# A helical minibinder against a Pedobacter response regulator

The target was a response regulator from Pedobacter, possibly a single domain of it.

Target sequence: MFLYYIPRTFRKSLPSALTMKHKILIVDDDDIALFLHSTLLIDCGAIYEPETFNSASAAISYLEEPVSRDNQYLIFLDINMPEMNGWGFLEKLKGHPLQNNIQVVMVTSSTESSEKKKALDIRLVKDFLIKPLKEQDLYDLQAVQNIDSFFNKGDNLA

Starting binder, 67 residues: MLSEEEIRRRRRRGRRRLRRRIRPLAGILRPLAREAKKRGDEEARKKYENQIQQLKEYLKILDALDQ

In silico complex, binder last:
């Protein structure tokens, strides 16, 4: 078997030191859920403090700001919200200019397996979790490629 | 590379910090539930009581992980 040798002249330049932020968003109409999930995410090593939104429309408005174009987003999304629920929020994201920068984790009180299957069939949705969000859920998520970049590697402990 | 024991110790410290932030919140919510009951606002009362129950259940989960 012959080993392939790749000349050094084909290496790409390293990216600049800071070209994008990996930001976490939490969307839930329950202020206690926003508090618990934000606190847990910080304690588990979120690089940036999560942005919290008590409505789907507020989160959409945030994502439409031009400064957001280069960022990557991990969104923890509740299903049962008044006016625009989590499914409606996902429909808005499917056509959104940032859709390729967005990953969604559903976090809900529902234990219905049909809702889990429906959620996981959606390309943006990476996982479906039952409230309350727990530290083991976050450790399991950190093993997922492209999600681990939202968290400090190696050590999240004070 | 951290050992399993070091990882468990660090996770226990994180859970301790989380409990310290959660416990006082029930004390804040309980007066809010009482005032909502006094003024007859049943929607607000049920919301605050459900939130208190959420916090209690979460503390039980954290305590179980420390066993």
């Amino acid at each position: 078997m012959f080993l392939y040798y790749i000349p050094r002249t084909f290496r790409k330049s390293l990216p600049s030191a800071l070209t994008m932020k990996h930001k976490i968003l939490i969307v839930d109409d329950d202020d206690i859920a926003l508090f618990l999930h934000s606190t847990l995410l910080i304690d588990c090593g979120a690089i940036y403090e999560p942005e919290t939104f008590n409505s789907a429309s507020a989160a959409i408005s945030y994502l439409e700001e031009p400064v957001s174009r280069d960022n990557q987003y991990l969104i923890f999304l509740d299903i049962n919200m008044p006016e625009m629920n989590g499914w409606g929020f996902l429909e808005k994201l499917k056509g959104h200019p940032l859709q390729n920068n967005i990953q969604v984790v559903m976090v809900t009180s529902s234990t219905e397996s049909s809702e889990k299957k429906k959620a996981l069939d959606i390309r943006l949705v990476k996982d479906f979790l039952i409230k309350p969000l727990k530290e083991q859920d976050l450790y399991d998520l950190q093993a997922v490629q492209n999600i681990d970049s939202f968290f400090n590697k190696g050590d999240n402990l004070a | 590379m951290l050992s399993e024991e070091e990882i468990r110790r660090r996770r226990r410290r994180g859970r301790r910090r989380l409990r310290r932030r959660i416990r006082p919140l029930a004390g804040i919510l309980r007066p809010l539930a009482r005032e909502a009951k006094k003024r007859g606002d049943e929607e607000a009362r049920k919301k605050y009581e459900n939130q208190i129950q959420q916090l209690k259940e979460y503390l039980k989960i954290l305590d179980a992980l420390d066993q």

The site on the target combined a hydrophobic helical surface (Ile32, Phe35, Leu36 and Leu40) with nearby Thr39, Pro132, Tyr139 and Leu157 and the acidic residues Asp30, Asp43, Glu135 and Asp155. The binder met it with two helices, the first rich in arginine. All structures were computed, as was every verdict on whether a change helped, hurt or maintained binding; nothing was measured. Each candidate was made from, and compared with, the best design so far, called the parent sequence.

## The hydrophobic surface and its edges

The first candidate changed binder Arg21 to Leu and Tyr58 to Trp. Arg21, on the first helix, had rested against target Thr39. Tyr58, on the second, had contacted target Leu36 and Pro132 and hydrogen-bonded to the backbone of Leu133. The pair ranked far worse, and no reliable bound arrangement emerged. Tryptophan is bulkier and lacks the tyrosine hydroxyl, so it may have fitted poorly, but its effect could not be separated from that of Leu21.

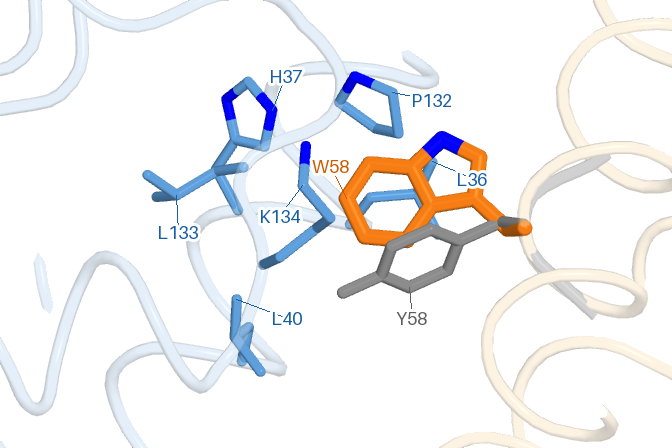
Binder Tyr58 to Trp, overlaid on the parent's pose near target Leu36, Pro132 and Leu133, with the old side chain gray, the new one orange and target residues blue. In every panel, a dashed line is a polar contact in that particular model; the discussion ignores those that don't recur across predictions.

Next came Gly14 to Leu with Leu65 to Glu. The glycine had only grazed target Asp43, while Leu65, near the end of the second helix, had leaned on target Glu135. Predicted affinity was essentially unchanged, and the parent sequence stayed. Leu14 reached target Asp43, Cys44 and Glu135, whereas Glu65 put a negative charge beside that same glutamate. Added packing and charge repulsion may have cancelled out.

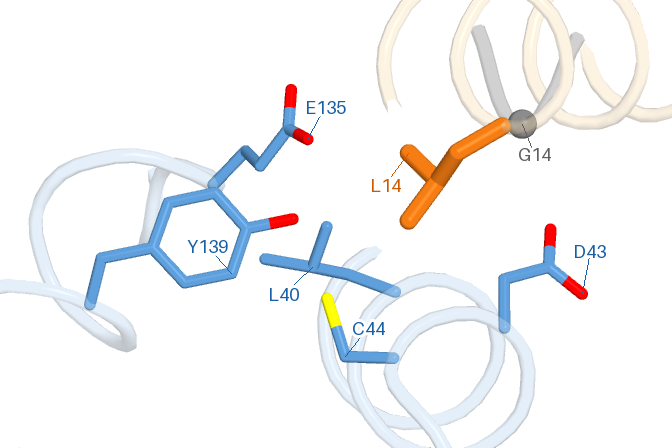
Binder Gly14 to Leu, with target Asp43, Cys44 and Glu135.

Leu25 to Arg replaced a first-helix side chain that lay against target Phe35. This substitution was predicted to weaken binding sharply. The binder could no longer be placed with confidence, suggesting that this parent sequence depended on the fit of leucine against the aromatic ring.

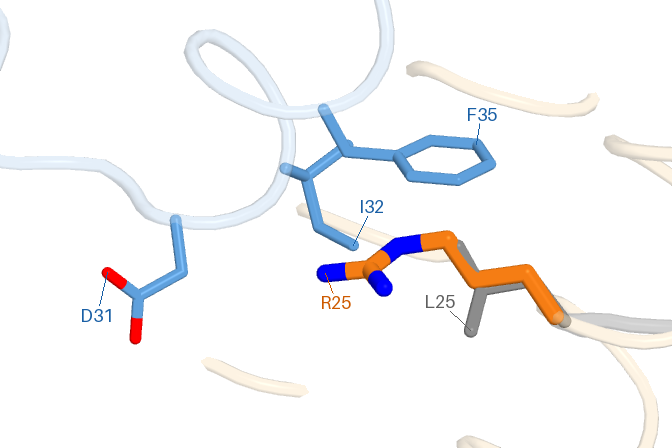
Binder Leu25 to Arg, overlaid on the parent's pose beside target Ile32 and Phe35.

Arg10 to Tyr was paired with Arg13 to Asp, both early in the first helix. Arg10 had formed a salt bridge with target Asp155, and Arg13 had no lasting contact. The candidate ranked worse, and its position on the target was uncertain. Removing two positive charges and adding a negative one may have reduced attraction to the acidic site.

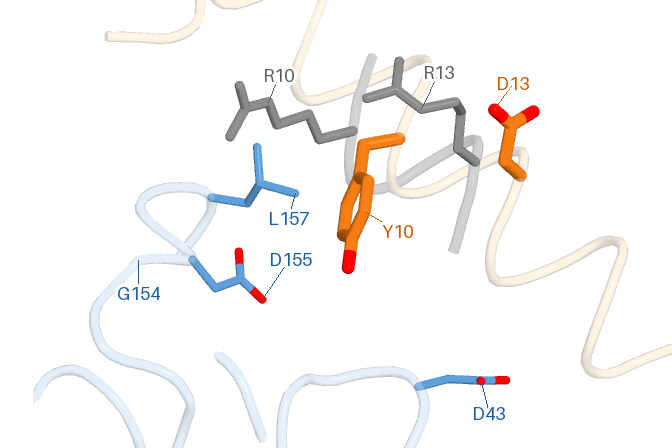
Binder Arg10 to Tyr and Arg13 to Asp, with target Asp43, Asp155 and Leu157.

## The first helix along the acidic rim

Another candidate combined Arg17 to Met with Leu25 to Ile, altering a salt bridge to target Asp43 and the contact with target Phe35. It underperformed badly in silico and gave no dependable complex. Methionine cannot form the salt bridge, and isoleucine branches closer to the backbone than leucine, so either lost charge or altered shape could have been responsible.

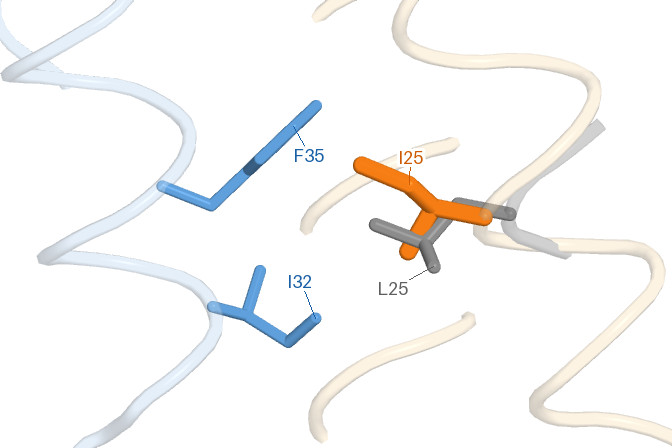
Binder Leu25 to Ile, superimposed on the parent's pose near target Ile32 and Phe35.

Arg10 to Ile changed only the binder's salt-bridge partner for target Asp155. It ranked about level with the parent sequence and was not kept. Ile10 settled against target Leu157, while binder Ile61 lost touch with target Pro132. The salt bridge appeared replaceable, perhaps because a hydrophobic contact compensated.

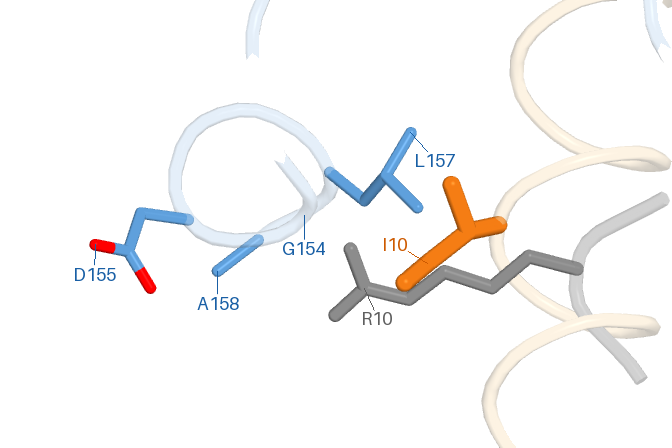
Binder Arg10 to Ile, with target Asp155 and Leu157.

Leu18 to Arg and Pro31 to Gly were then made together. Leu18 had touched target Thr39, and Pro31 had no persistent partner on the target. Predicted affinity was much higher, and this candidate became the parent sequence. Arg18 lay along target Thr39, Leu40 and Asp43 and formed salt bridges with Asp43 and Glu135. Binder Arg11 gained a hydrogen bond to target Tyr139, although Tyr58 lost its bond to the target backbone.

Arginine plausibly suited this spot because its long stem could cover nonpolar surface while its charged tip joined acids from separate target helices. Removing a proline might also have relieved strain in the binder's helix, so the gain belonged to the pair.

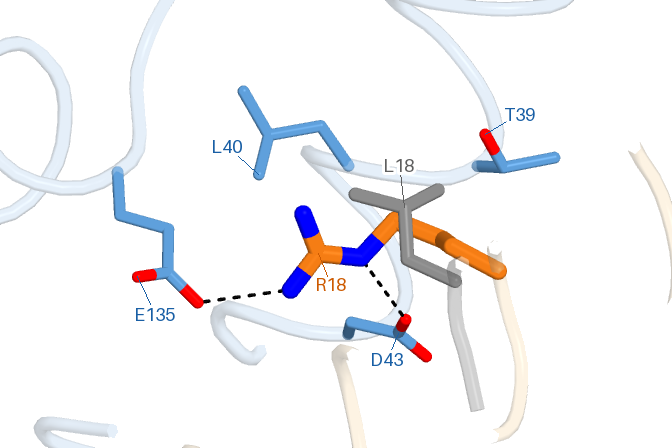
Binder Leu18 to Arg, with target Thr39, Leu40, Asp43 and Glu135.

On this new background, Arg11 to Lys accompanied Leu65 to Phe. Arg11 had both lain against and hydrogen-bonded to target Tyr139, and Leu65 had contacted target Glu135. The result ranked far worse. Lys11 still touched the tyrosine but made no hydrogen bond, and Phe65 found no stable contact. Either loss could have mattered, even though the binder's charge was preserved.

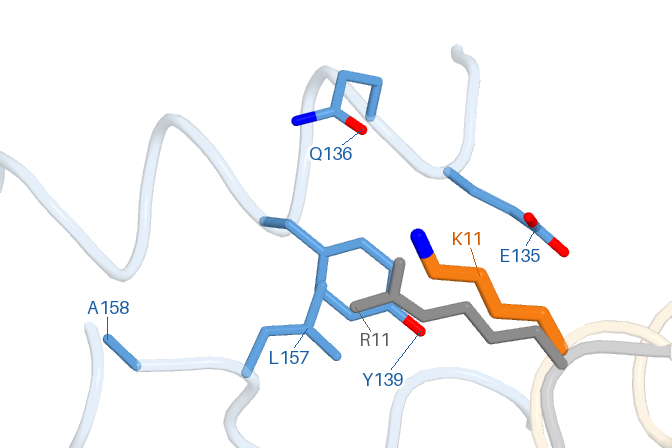
Binder Arg11 to Lys, with target Glu135, Tyr139 and Leu157.

## Around target Ile32 and its helix

Gln51 to Ile altered a second-helix residue that hydrogen-bonded to target Asp30 and touched target Ile32. Predicted affinity fell steeply, with no well-defined binding mode. A branched, nonpolar side chain may have crowded this spot or shielded the aspartate from water without offering it a partner.

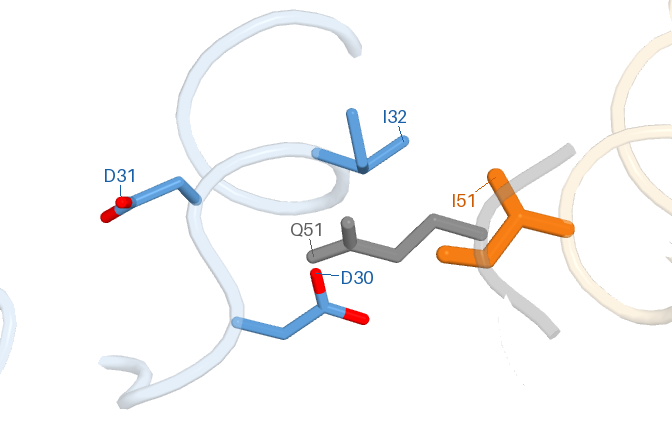
Binder Gln51 to Ile, with target Asp30, Asp31 and Ile32.

Ile22 to Leu shifted the branch point of a first-helix side chain seated against target Phe35 and Leu36. The candidate ranked far below the parent sequence. Leu22 kept both neighbours, but binder Gln54 lost contact with target Ile32, and binder Leu55 with target Ile32 and Leu36. The different shape probably disturbed how the second helix sat on the hydrophobic surface.

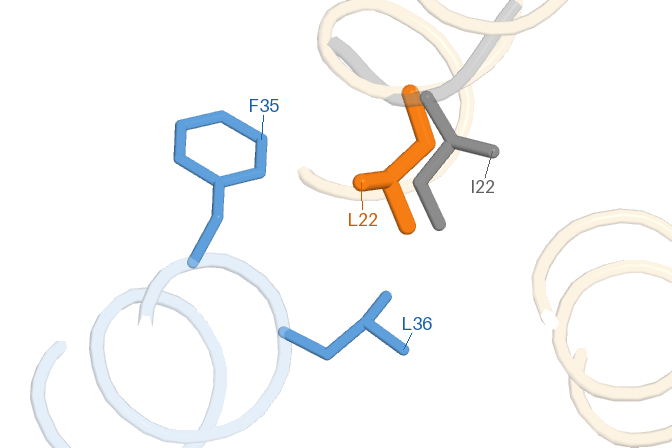
Binder Ile22 to Leu, with target Phe35 and Leu36.

The next substitutions were Leu25 to Pro and Gln54 to Ile. Leu25 had covered target Ile32 and Phe35, while Gln54 had touched Ile32 and hydrogen-bonded to target Asp30. Together they were predicted to weaken binding greatly. Pro25 still met Phe35, but binder Arg21 no longer did, and Ile54 only skimmed the target. Helix distortion by proline and loss of the glutamine's contacts were both plausible causes.

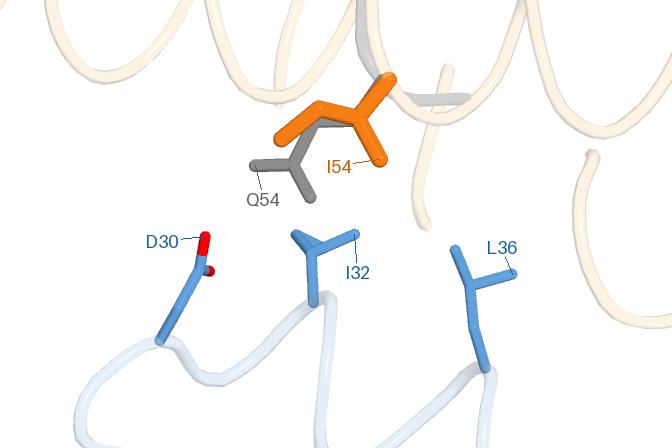
Binder Gln54 to Ile, with target Asp30, Ile32 and Leu36.

Arg10 to Lys was tested with Arg18 to Ala. Arg10 had engaged the side chain and backbone of target Asp155, and Arg18 had bridged target Asp43 and Glu135 while touching Thr39 and Leu40. This candidate underperformed by a wide margin in silico and could not be reliably positioned. Alanine has neither the reach nor the charge of arginine, making it the likelier cause, though it was not tested alone.

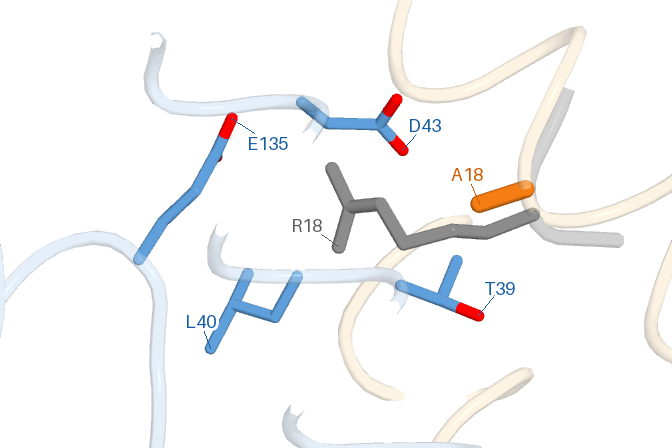
Binder Arg18 to Ala, with target Thr39, Leu40, Asp43 and Glu135.

Gln51 to Gly removed the binder side chain that met target Asp30 and Ile32. Predicted affinity held roughly steady, and the parent sequence was retained. Gly51 made only glancing contact with Ile32, and binder Leu25 lost its contact with that residue. The hydrogen bond thus seemed dispensable, and the earlier isoleucine had more likely suffered from what it introduced than from what it removed.

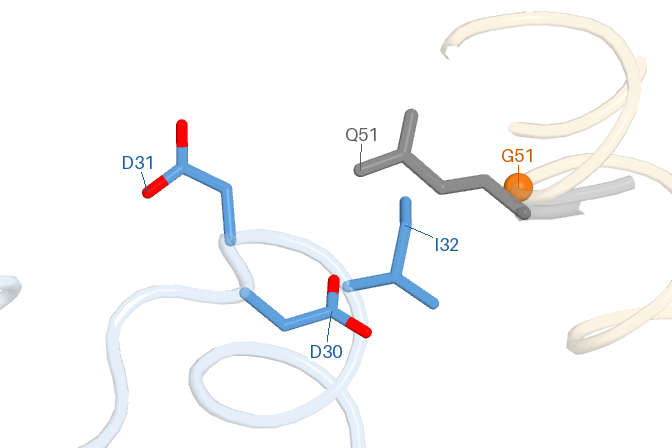
Binder Gln51 to Gly, with target Asp30 and Ile32.

## The binder's N-terminus and first helix

Leu2 to His came with Arg15 to Lys. Leu2, in the binder's opening loop, had brushed target Asp155, while Arg15 had lain against target Glu135 in a salt bridge. The candidate ranked much worse and yielded no convincing complex. Lysine's shorter reach and smaller charged group may have served the glutamate poorly, but a contribution from His2 could not be excluded.

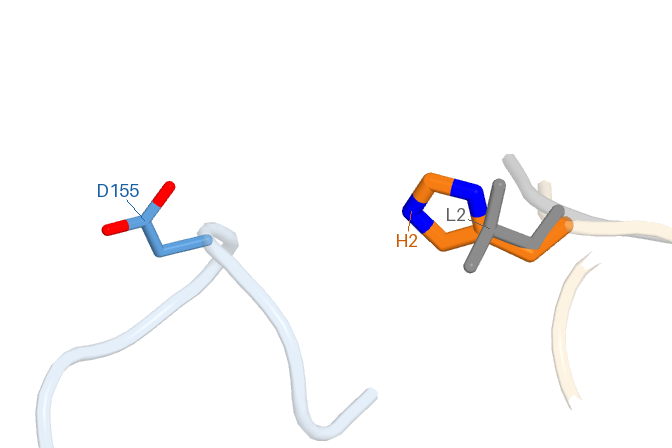
Binder Leu2 to His, with target Asp155.

Gly14 to Leu was then made alone, at the position that scarcely reached target Asp43. It was predicted to strengthen binding and was carried into the parent sequence. Leu14 rested against Asp43, while binder Arg18 gave up its contact with target Thr39. Leucine probably filled spare space and favored a helix more than glycine did. This also fitted the idea that Glu65 had masked a benefit earlier, although the parent sequences differed.

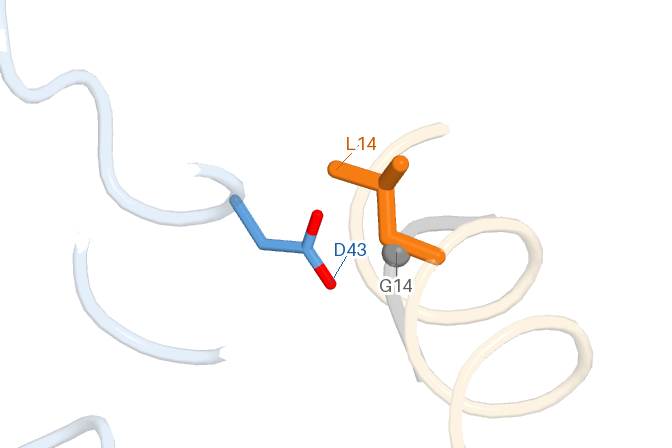
Binder Gly14 to Leu, with target Asp43.

Arg13 to Ala and Lys37 to Arg changed two first-helix residues with no consistent target contact. The ranking hardly moved, and neither was adopted. The new side chains also stayed off the interface, which likely explained the tolerance.

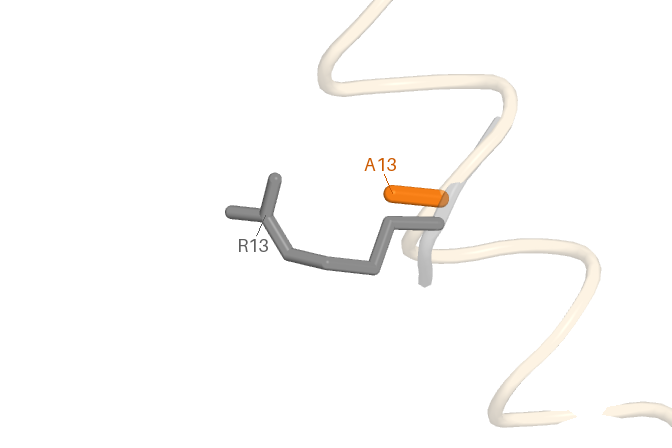
Binder Arg13 to Ala, with no target residue near enough to be drawn.

Pro24 to Ala was combined with Leu25 to Arg. Pro24 had no regular contact, while Leu25 had touched target Ile32 and Phe35. Predicted affinity was comparable to that of the parent sequence, which stayed in place. Arg25 lay against Phe35, and binder Ile22 and Leu55 gained contact with the ring as Arg21 lost it. Binder Leu29 left target Ile32, and Gln51 lost its bond to target Asp30.

Arginine at position 25 had been very costly in the starting design. Removal of the neighbouring proline, or the substitutions adopted since, may have let the interface rearrange around it.

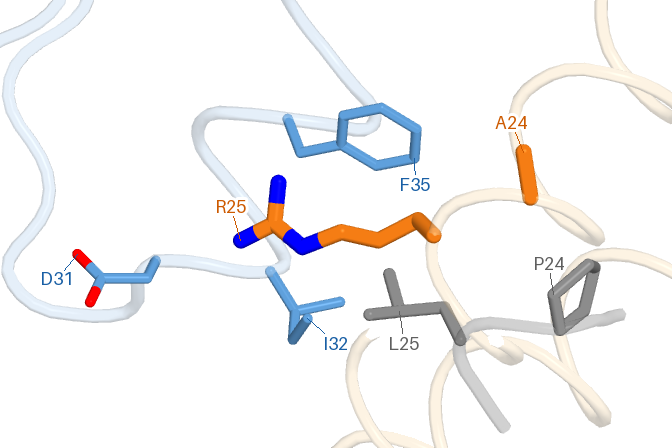
Binder Leu25 to Arg and Pro24 to Ala, with target Ile32 and Phe35.

Ile7 to Val and Arg18 to Lys shortened two binder side chains. Ile7 had contacted target Asp155 and Leu157, and Arg18 had touched target Leu40 while pairing with Asp43 and Glu135. Predicted affinity was far lower, and the bound position was unresolved. Lysine may have been unable to span both acids as arginine's broad guanidinium group did, though the valine could also have contributed.

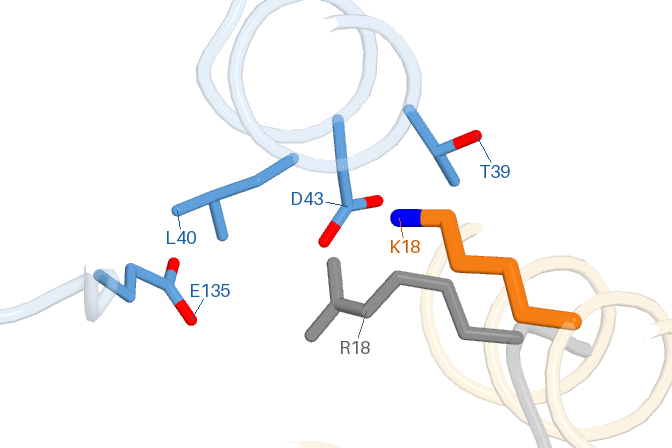
Binder Arg18 to Lys, with target Leu40, Asp43 and Glu135.

Ile7 to Val was also paired with Arg17 to Phe, altering the contacts with target Asp155 and Leu157 and a salt bridge to target Asp43. This combination ranked far worse. Val7 retained only Leu157, and Phe17 did not engage the target steadily. Binder Arg21 took up a salt bridge with Asp43 and left target Phe35. That exchange apparently did not make up for the losses, and neither substitution could be singled out.

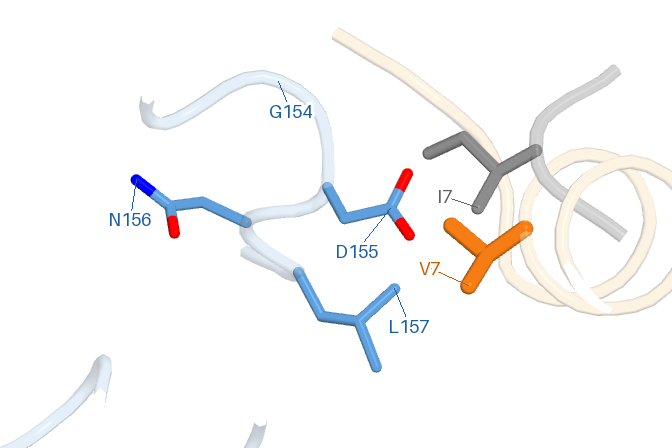
Binder Ile7 to Val, with target Asp155 and Leu157.

## The whole interface

The best design carried Gly14 to Leu, Leu18 to Arg and Pro31 to Gly. It ranked far better than the starting binder, and its interface was predicted with confidence.

Final binder: MLSEEEIRRRRRRLRRRRRRRIRPLAGILRGLAREAKKRGDEEARKKYENQIQQLKEYLKILDALDQ

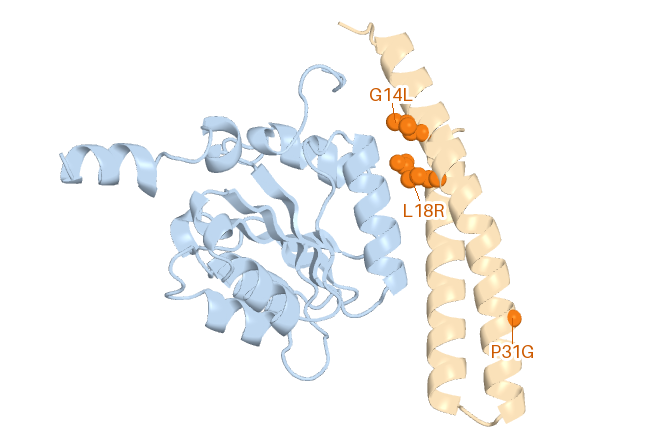
The whole final complex, with the target pale blue, the binder pale orange and the side chains that differ from the start shown as orange spheres.

Along the target's acidic rim, the predictions favored long, positively charged binder side chains: Arg18 between target Asp43 and Glu135, Arg15 at Glu135 and Arg17 at Asp43, with Arg11 hydrogen-bonded to target Tyr139. Leucine was preferred to glycine at binder position 14, the only gain traced to a single substitution. Binder Ile7 covered target Leu157, and nearby position 10 accepted either arginine or isoleucine.

Over the target's hydrophobic surface, the favored design placed binder Ile22, Leu25, Leu29, Leu55 and Tyr58 against target Ile32, Phe35, Leu36 and Pro132, with binder Gln51 and Gln54 offering hydrogen bonds to target Asp30. Shape appeared to matter as much as hydrophobicity, since even leucine was a poor replacement at position 22. Position 51 tolerated glycine but not isoleucine, and arginine at position 25 depended on its context. With the caveat that these changes came in pairs, the predictions also argued against lysine at positions 11, 15 or 18, uncharged residues at 17 or 18, proline at 25 and tryptophan at 58.